Designing a minibinder against an Ig-like domain from Actinomycetes

A tryptophan on one of its strands is the most distinctive residue at this site on the target, an Ig-like domain-containing protein from Actinomycetes. Nearby runs an extended stretch of mostly small residues. Every structure and binding effect described here was computed, and none was measured.

Target sequence: MIRRRRGVAAALALAGILGVAAMEPTPTEAAWVGAEVGTSSSLQAGTVAPVTQMTCTAGLLQPVTFSWTAPAGGLTRTSYRWTVTGGLTGSGTLAAGATSVSLNTGILGLGAGTFSLFAVGPGGWEAVAKTGSLSFATVVLDVLSTCSVP

Starting binder sequence: QDPGAPPIDLPPTIVEITPDLLVLRILKSDMKKLPKRMILIHKEDGVDATALGRIVGERKDSDDHYLVDIRIDDSNDNFFPIMLRLFLRAQ

Modelled complex:
């Protein structure tokens, strides 16, 4: 007859008070079983799937356009975030369904930089970036853009 | 960590909860599915509890279960109150 003031679940299950039907040596584990009832019982754990496939286009009098395959799997993506760093600077947010972004001198100016694209998930957590390079320069009076993705 | 792996549902068997620590009792078979760094989400009608967690310790609890120590690096305002409610409800 082992009873604890808090662990005397037997008192709750018997004759109004006494729970003699089950003698359990560890009452804390019995409480775990009761916790799985309810309409919202799940806790999820996961990560955000990163962009792994990206291409770009560029040219004379053209913007740099990065295009990618939407990542599949992982936690639901809520947005993308992009940055440009180096000799060019910039950043922005894109809708979760976006598969491209176009960047021009009006946004970034002239110079060279690194484009980084982050899939963003719940709570603002980001996947590892997919990166590429870009540049804008003048040729005589025209802008020439270039880009590459490794 | 497996990018693109489906999120896993963890039945909330909470052993301990503080503002910066969550201890879960998890099936041995689920252990390899857990990322070392993870987003934790609990959806409750109209209210989301979210946190960023990382595994800082694990220990065997039984033949089939582990206790996993998850440090909470960041969370929204709903996370701790809701986790605490789930913990207390299971007592």
């Amino acid at each position: 007859m082992i009873r604890r003031r808090r662990g005397v679940a037997a008192a709750l299950a018997l004759a109004g008070i006494l729970g003699v039907a089950a003698m359990e040596p560890t009452p804390t584990e019995a409480a775990w079983v009761g916790a799985e009832v309810g309409t919202s019982s799940s806790l999820q754990a996961g990560t955000v799937a990163p962009v792994t496939q990206m291409t770009c286009t560029a040219g004379l009098l053209q913007p740099v356009t990065f295009s990618w395959t939407a990542p599949a799997g992982g936690l639901t993506r809520t947005s993308y975030r992009w940055t440009v760093t180096g000799g060019l600077t910039g950043s922005g947010t894109l809708a979760a369904g976006a598969t491209s972004v176009s960047l021009n001198t009006g946004i970034l100016g002239l110079g060279a930089g690194t484009f980084s694209l982050f899939a963003v998930g719940p709570g603002g957590w980001e996947a590892v970036a997919k990166t590429g390079s870009l540049s804008f320069a003048t040729v005589v009076l025209d802008v020439l853009s270039t880009c590459s993705v490794p | 960590q497996d990018p693109g792996a489906p999120p896993i549902d963890l039945p909330p068997t909470i052993v301990e909860i503080t503002p910066d620590l969550l201890v879960l009792r998890i099936l041995k078979s689920d252990m390899k599915k857990l990322p070392k760094r993870m987003i934790l989400i609990h959806k409750e009608d109209g209210v989301d509890a979210t946190a960023l967690g990382r595994i800082v310790g694990e220990r065997k609890d039984s033949d089939d279960h582990y206790l996993v120590d998850i440090r909470i690096d960041d969370s929204n305002d709903n996370f701790f109150p809701i986790m605490l409610r789930l913990f207390l409800r299971a007592q």

In the starting model, the 91-residue binder gripped that stretch from two directions. Its N-terminal loop made backbone hydrogen bonds to target Leu43 and Ala45, and its third strand did so to target Gln44 and Gly46. Binder Ile39 and Leu52 lay against target Trp125. Each variant was built from, and compared with, the best design so far, called the reference. All changes were in the binder.

The first variant was P6E/I41T/T50N. Binder Pro6 had no steady contact, Ile41 packed against target Leu75 and Pro122, and Thr50 grazed target Gly123. Predicted affinity rose, and this became the reference. In a shifted pose, Thr41 lost that packing but kept its backbone bond to target Gln44, while Asn50 settled against target Pro122 and Gly123. A small amide may suit this turn, although the changes were not tested separately.

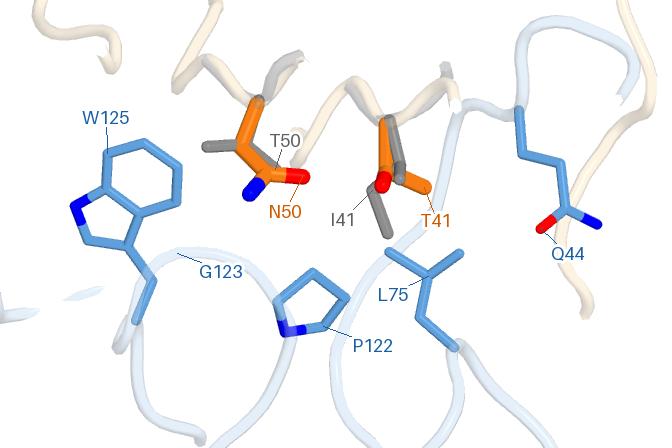
I41T and T50N near target Gln44, Leu75, Pro122, Gly123 and Trp125, with old side chains gray, new ones orange and target residues blue. Dashes in these pictures mark polar contacts in a single prediction; the text goes by what most predictions agree on, which may be fewer bonds.

Next came I39S/D74E. Binder Ile39 packed against target Leu75, Pro122 and Trp125, and Asp74 against the same tryptophan. The variant underperformed in silico. Ser39 gained a hydrogen bond to the backbone of target Pro122 but lost Leu75, and Glu74 only brushed target Gly123. The new bond probably could not repay the lost hydrophobic packing.

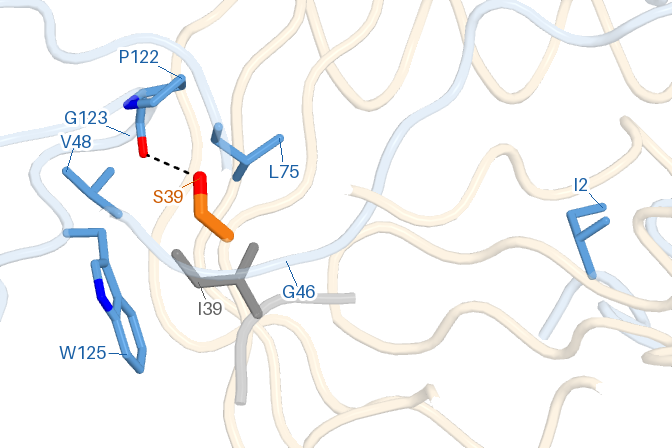
I39S among target Gly46, Leu75, Pro122 and Trp125.

M38H/L86R replaced binder Met38, which rested on target Ala45, and Leu86, which had no steady partner. The pair was predicted to stabilize the complex and was carried forward. The pose shifted, His38 covered both Ala45 and Gly46 of the target, and Arg86 just reached target Ser41. Glycine leaves the backbone exposed, so a flat ring may fit well there, though either change could have contributed.

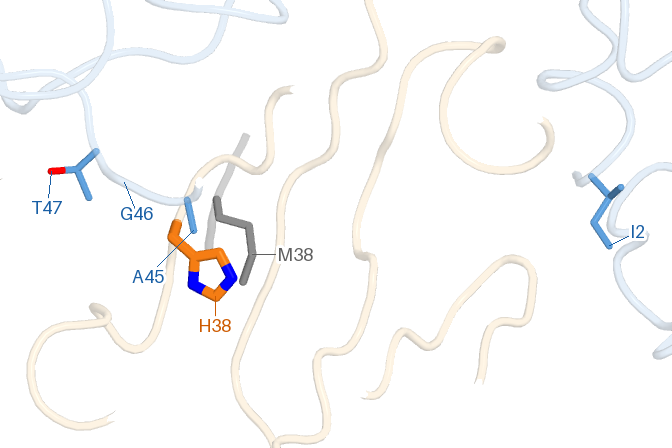
M38H beside target Ala45, Gly46 and Thr47.

In P7A/F79L/M83F, binder Pro7 had lain on target Gly74 and Leu75, while Phe79 and Met83 lightly touched target Leu43. Predicted affinity fell sharply. Ala7 kept the proline's partners and Phe83 packed on target Leu43, but Leu79 made no steady contact, and binder Asp9 lost target Ser42 as the pose moved. Proline's rigid ring may have helped shape the loop.

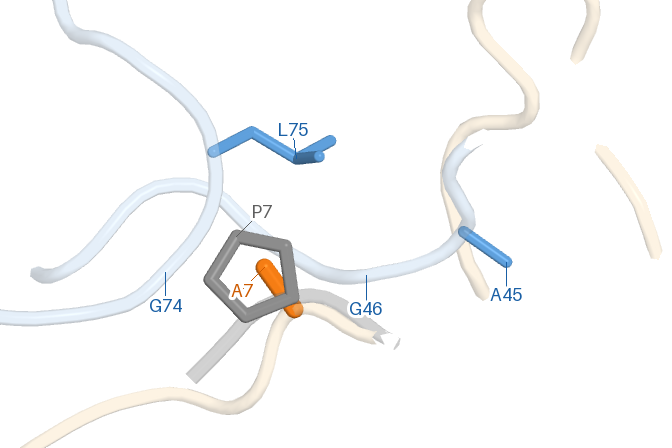
P7A near target Gly74 and Leu75.

L52T/S75R altered two binder neighbors of target Trp125: Leu52 packed against it and Ser75 grazed it. This was predicted to be very harmful. Thr52 still touched the ring in a shifted pose, whereas Arg75 found no steady partner. A shorter, more polar side chain at 52 probably covers the tryptophan less well.

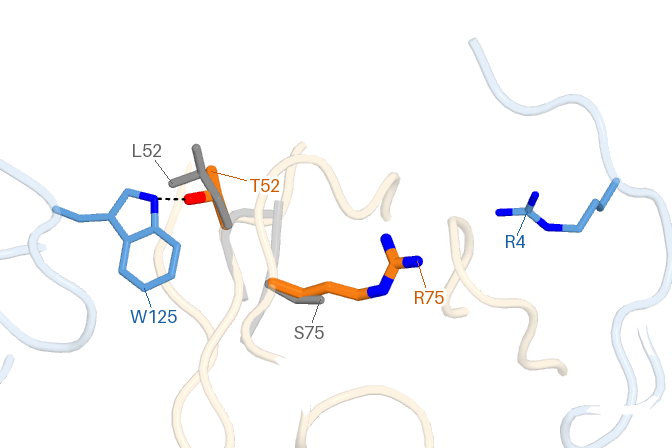
L52T and S75R with target Trp125 and Arg4.

L10E/N76A/D77M followed. Binder Leu10 shared a backbone bond with target Leu43 and packed against it and Ala45; Asn76 and Asp77 had no steady contacts. The variant badly underperformed in silico, and no reliable binding pose emerged. Placing a charge against a nonpolar patch is a plausible cause, though the other changes might have disturbed the binder's fold.

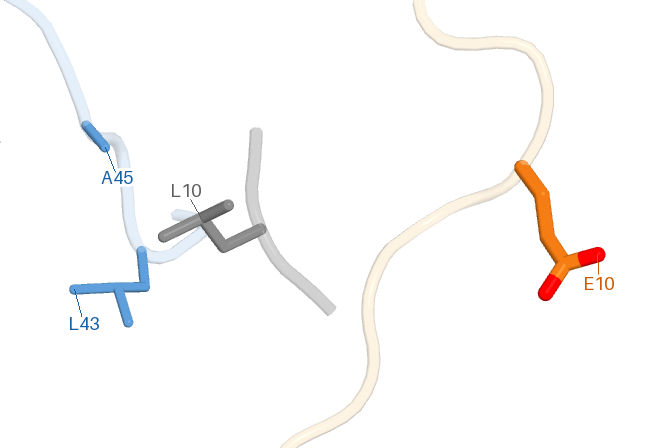
L10E laid onto the earlier pose, beside target Leu43 and Ala45.

P3G/L52S removed binder Pro3 from target Ala72 and Leu52 from target Trp125. It was predicted to destabilize the complex greatly. Gly3 only skimmed target Ala49 and Ala72, and Ser52 lost the tryptophan. Both changes removed nonpolar surface, and glycine probably loosened the loop as well.

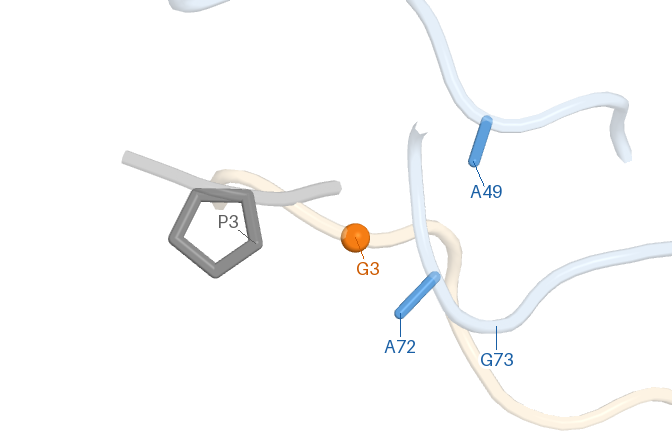
P3G near target Ala49, Ala72 and Gly73.

The next variant was D45E/D74E/F79L. Binder Asp45 made a backbone bond to target Thr39, Asp74 touched target Trp125, and Phe79 grazed target Leu43. Predicted affinity dropped steeply. Glu74 stayed on the tryptophan, but Glu45 and Leu79 had no steady contacts, and binder Leu40 left target Leu43. Chemically mild substitutions seem together to have moved the binder out of position.

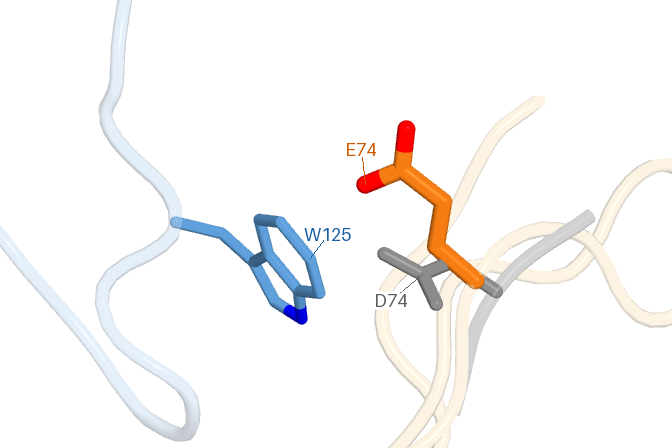
D74E beside target Trp125.

I39Q/E44K changed binder Ile39, then packed against target Leu75 and Trp125, and Glu44, which brushed target Thr39 and Ser40. The prediction was for severe harm, with no dependable pose. As with serine, a polar group at 39 may suit its hydrophobic neighbors poorly, but the charge reversal at 44 could share the blame.

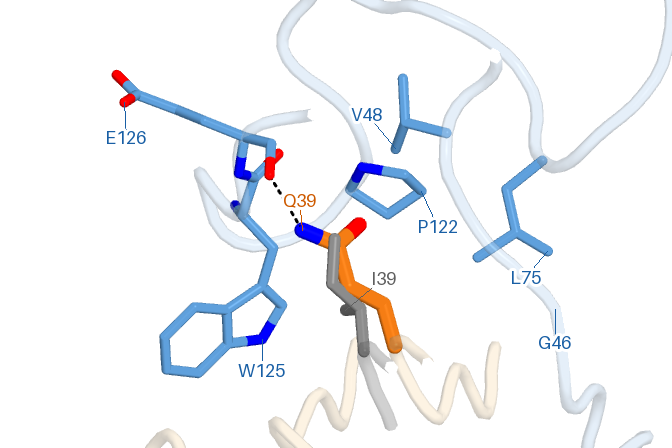
I39Q among target Gly46, Leu75, Pro122 and Trp125.

A51L/L52M returned to target Trp125, which binder Ala51 barely reached and Leu52 packed against. The variant underperformed by a wide margin in silico, and the model could not place it with confidence. Methionine is hydrophobic too, so leucine's shape may matter at 52, or the added bulk at 51 may not have fitted.

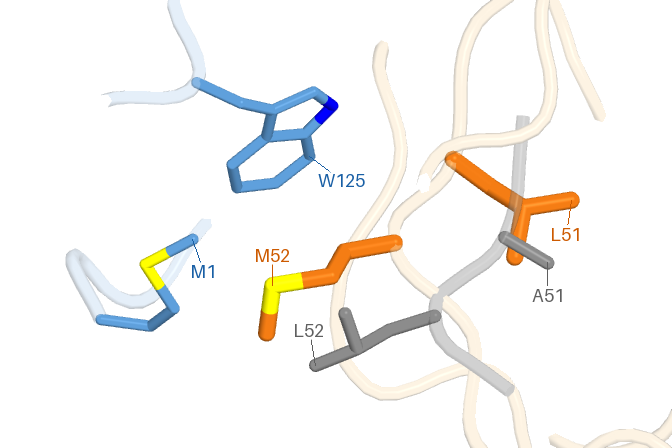
A51L and L52M near target Trp125 and Met1.

In G4H/P12D, binder Gly4 had offered only a backbone bond to target Ala72, and Pro12 had no steady contact. The changes were predicted to be helpful, and the variant became the reference. His4 kept that bond, added one to the backbone of target Gly74, hydrogen-bonded to target Thr47, and packed against target Ala49, Pro50, Gly73 and Gly74. Its compact, polar ring apparently filled space between two target loops. Asp12 made no steady contact, so histidine is the likelier contributor.

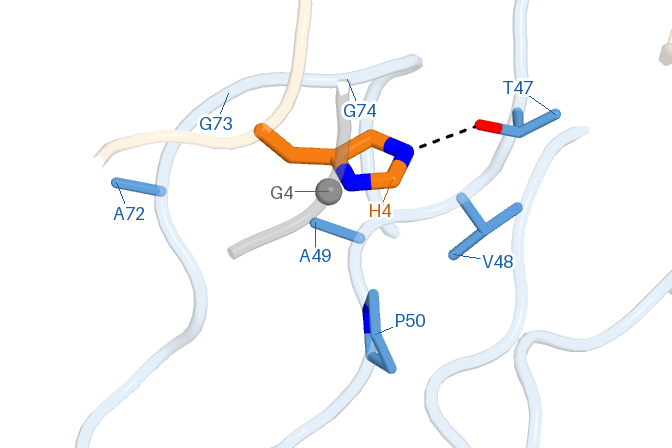
G4H among target Thr47, Ala49, Pro50, Ala72, Gly73 and Gly74.

Q1F/N50L replaced binder Gln1, hydrogen-bonded to target Thr52, and Asn50, by now against target Pro122, Gly123 and Trp125. Predicted affinity fell a long way. Phe1 packed on target Thr47 instead, binder His4 lost its bond to that threonine, and Leu50 lost target Gly123. The larger hydrophobic groups may have displaced a better arrangement of polar ones.

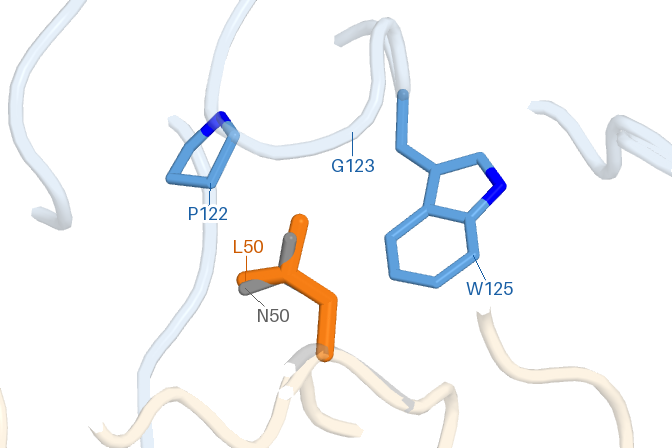
N50L beside target Pro122, Gly123 and Trp125.

E6Y/L10W/R89T came next. Binder Glu6 skimmed target Gly73 and Gly74, Leu10 lay on target Leu43 and Ala45, and Arg89 had no steady partner. The set was predicted to destabilize the complex. Backbone bonds now joined binder Tyr6 to target Ala45 and binder Ile8 to target Leu43, while Trp10 lay on target Ser42 and Leu43. The loop had slid along the target, perhaps to accommodate the large rings, and binder His4 lost target Ala49 and Pro50.

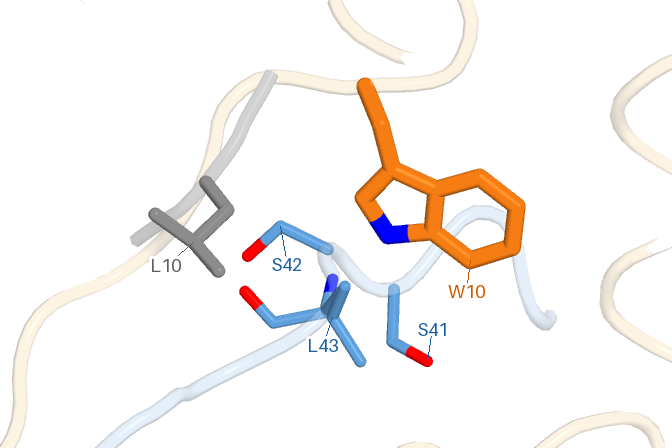
L10W near target Ser41, Ser42 and Leu43.

D9N/H38Y changed binder Asp9, hydrogen-bonded to target Gln44, and His38, which covered target Ala45 and Gly46. It underperformed in silico. Both new residues kept those contacts and Asn9 added target Ser42, but binder Pro35 left target Thr47 and binder Leu40 left target Leu43. The larger tyrosine may have nudged its neighbors, though the contacts give no clear explanation.

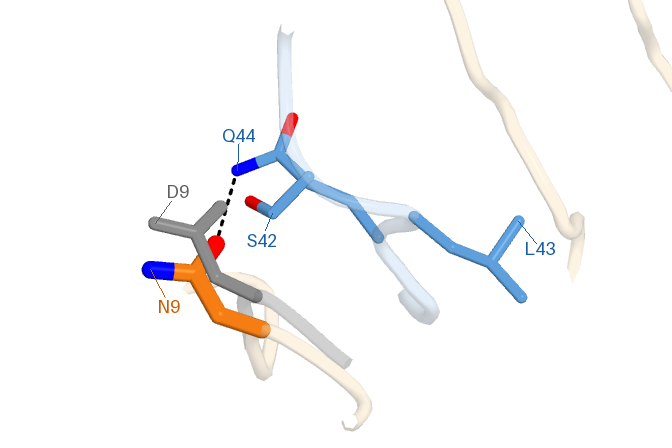
D9N beside target Ser42, Leu43 and Gln44.

In E6N/I39L/R86H, binder Glu6 had grazed target Gly73 and Gly74, Ile39 had packed against target Leu75 and Trp125, and Arg86 had come to hydrogen-bond with the backbone of target Ser41. A large fall in predicted affinity followed. Asn6 remained peripheral and Leu39 even added target Pro122, but His86 lost its partner and binder His4 lost contacts with the target loop from Ala72 to Gly74. Arginine's reach or isoleucine's strand-favoring branch may have steadied the pose.

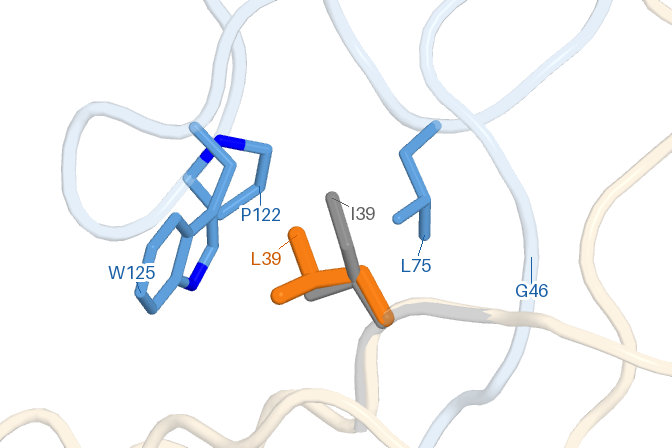
I39L among target Gly46, Leu75, Pro122 and Trp125.

E6D/N50V shortened binder Glu6, at the edge of target Gly73 and Gly74, and replaced Asn50, against target Pro122, Gly123 and Trp125. It was predicted to be strongly harmful. Asp6 touched much the same surface, while Val50 no longer reached the tryptophan. Together with the threonine and leucine results, this suggests that asparagine's combination of shape and polarity suits position 50.

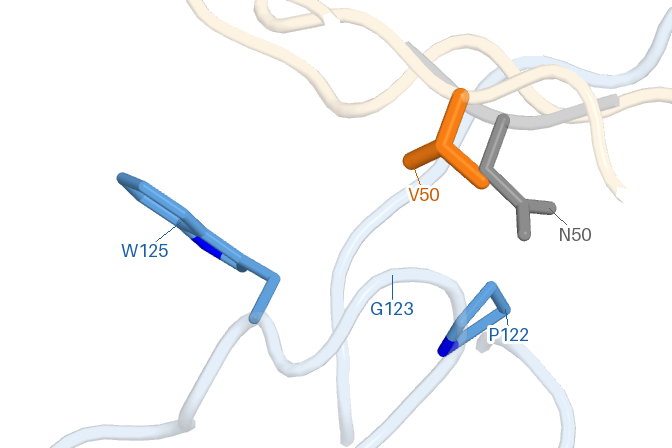
N50V beside target Pro122, Gly123 and Trp125.

H4R/P7L/T41I changed binder His4, nestled between target Thr47 and Gly74; Pro7, on target Gln44, Gly74 and Leu75; and Thr41, on target Pro122. The complex was predicted to be greatly destabilized. Arg4 made no steady contact, Leu7 lost target Gly74, and neither Ile41 nor binder Asn50 packed on target Pro122. A long, charged side chain probably could not fill the histidine's niche.

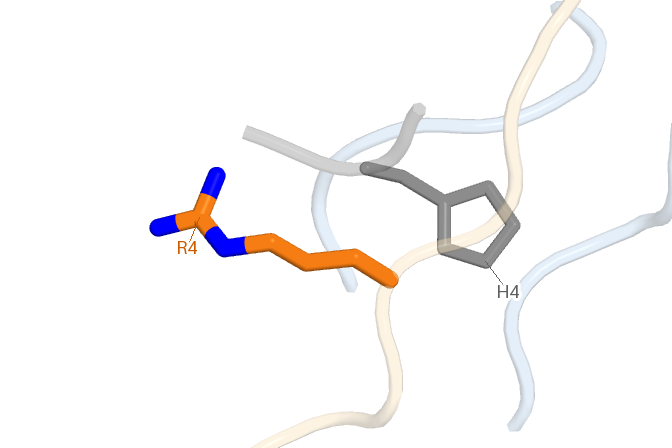
H4R, with no target residue close enough to be drawn.

The best design overall was therefore the G4H/P12D variant, which also carried P6E/I41T/T50N and M38H/L86R. It far outperformed the start in silico, and its interface was predicted with confidence.

Final binder sequence: QDPHAEPIDLPDTIVEITPDLLVLRILKSDMKKLPKRHILTHKEDGVDANALGRIVGERKDSDDHYLVDIRIDDSNDNFFPIMLRRFLRAQ

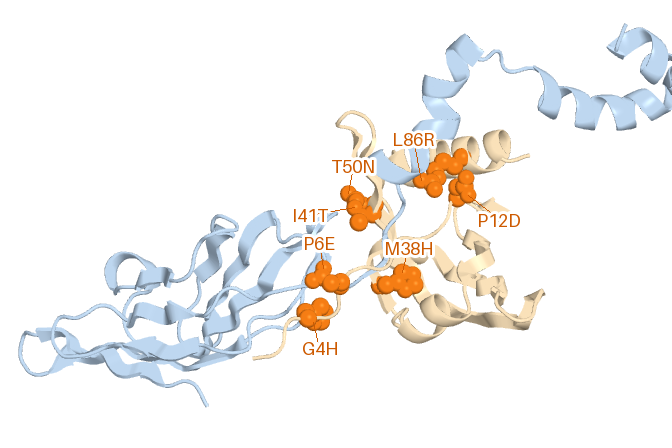
The whole final complex, with the target pale blue, the binder pale orange and side chains that differ from the start as orange spheres.

The predictions favor a binder that holds the target's Leu43 to Gly46 stretch through backbone bonds from binder positions 8, 10, 39 and 41. Around that frame, they favor leucines at binder 10 and 40 against target Leu43 and Ala45, isoleucine at 39 against target Leu75 and Trp125, and leucine at 52 on that tryptophan. Compact polar side chains suited the edges: binder His4 between the target loops, His38 over target Gly46, and Thr41 and Asn50 beside target Pro122. Binder Pro3 and Pro7 probably brace the loop, and Arg86 reaches the backbone of target Ser41.

The predictions argue against polar replacements at binder 10, 39 and 52, hydrophobic ones at 50, and bulkier ones at 4, 10 and 38. Even close chemical relatives at 39, 52 and 74 appeared only in variants that underperformed in silico. Since every variant combined changes, these preferences remain inferences about individual positions.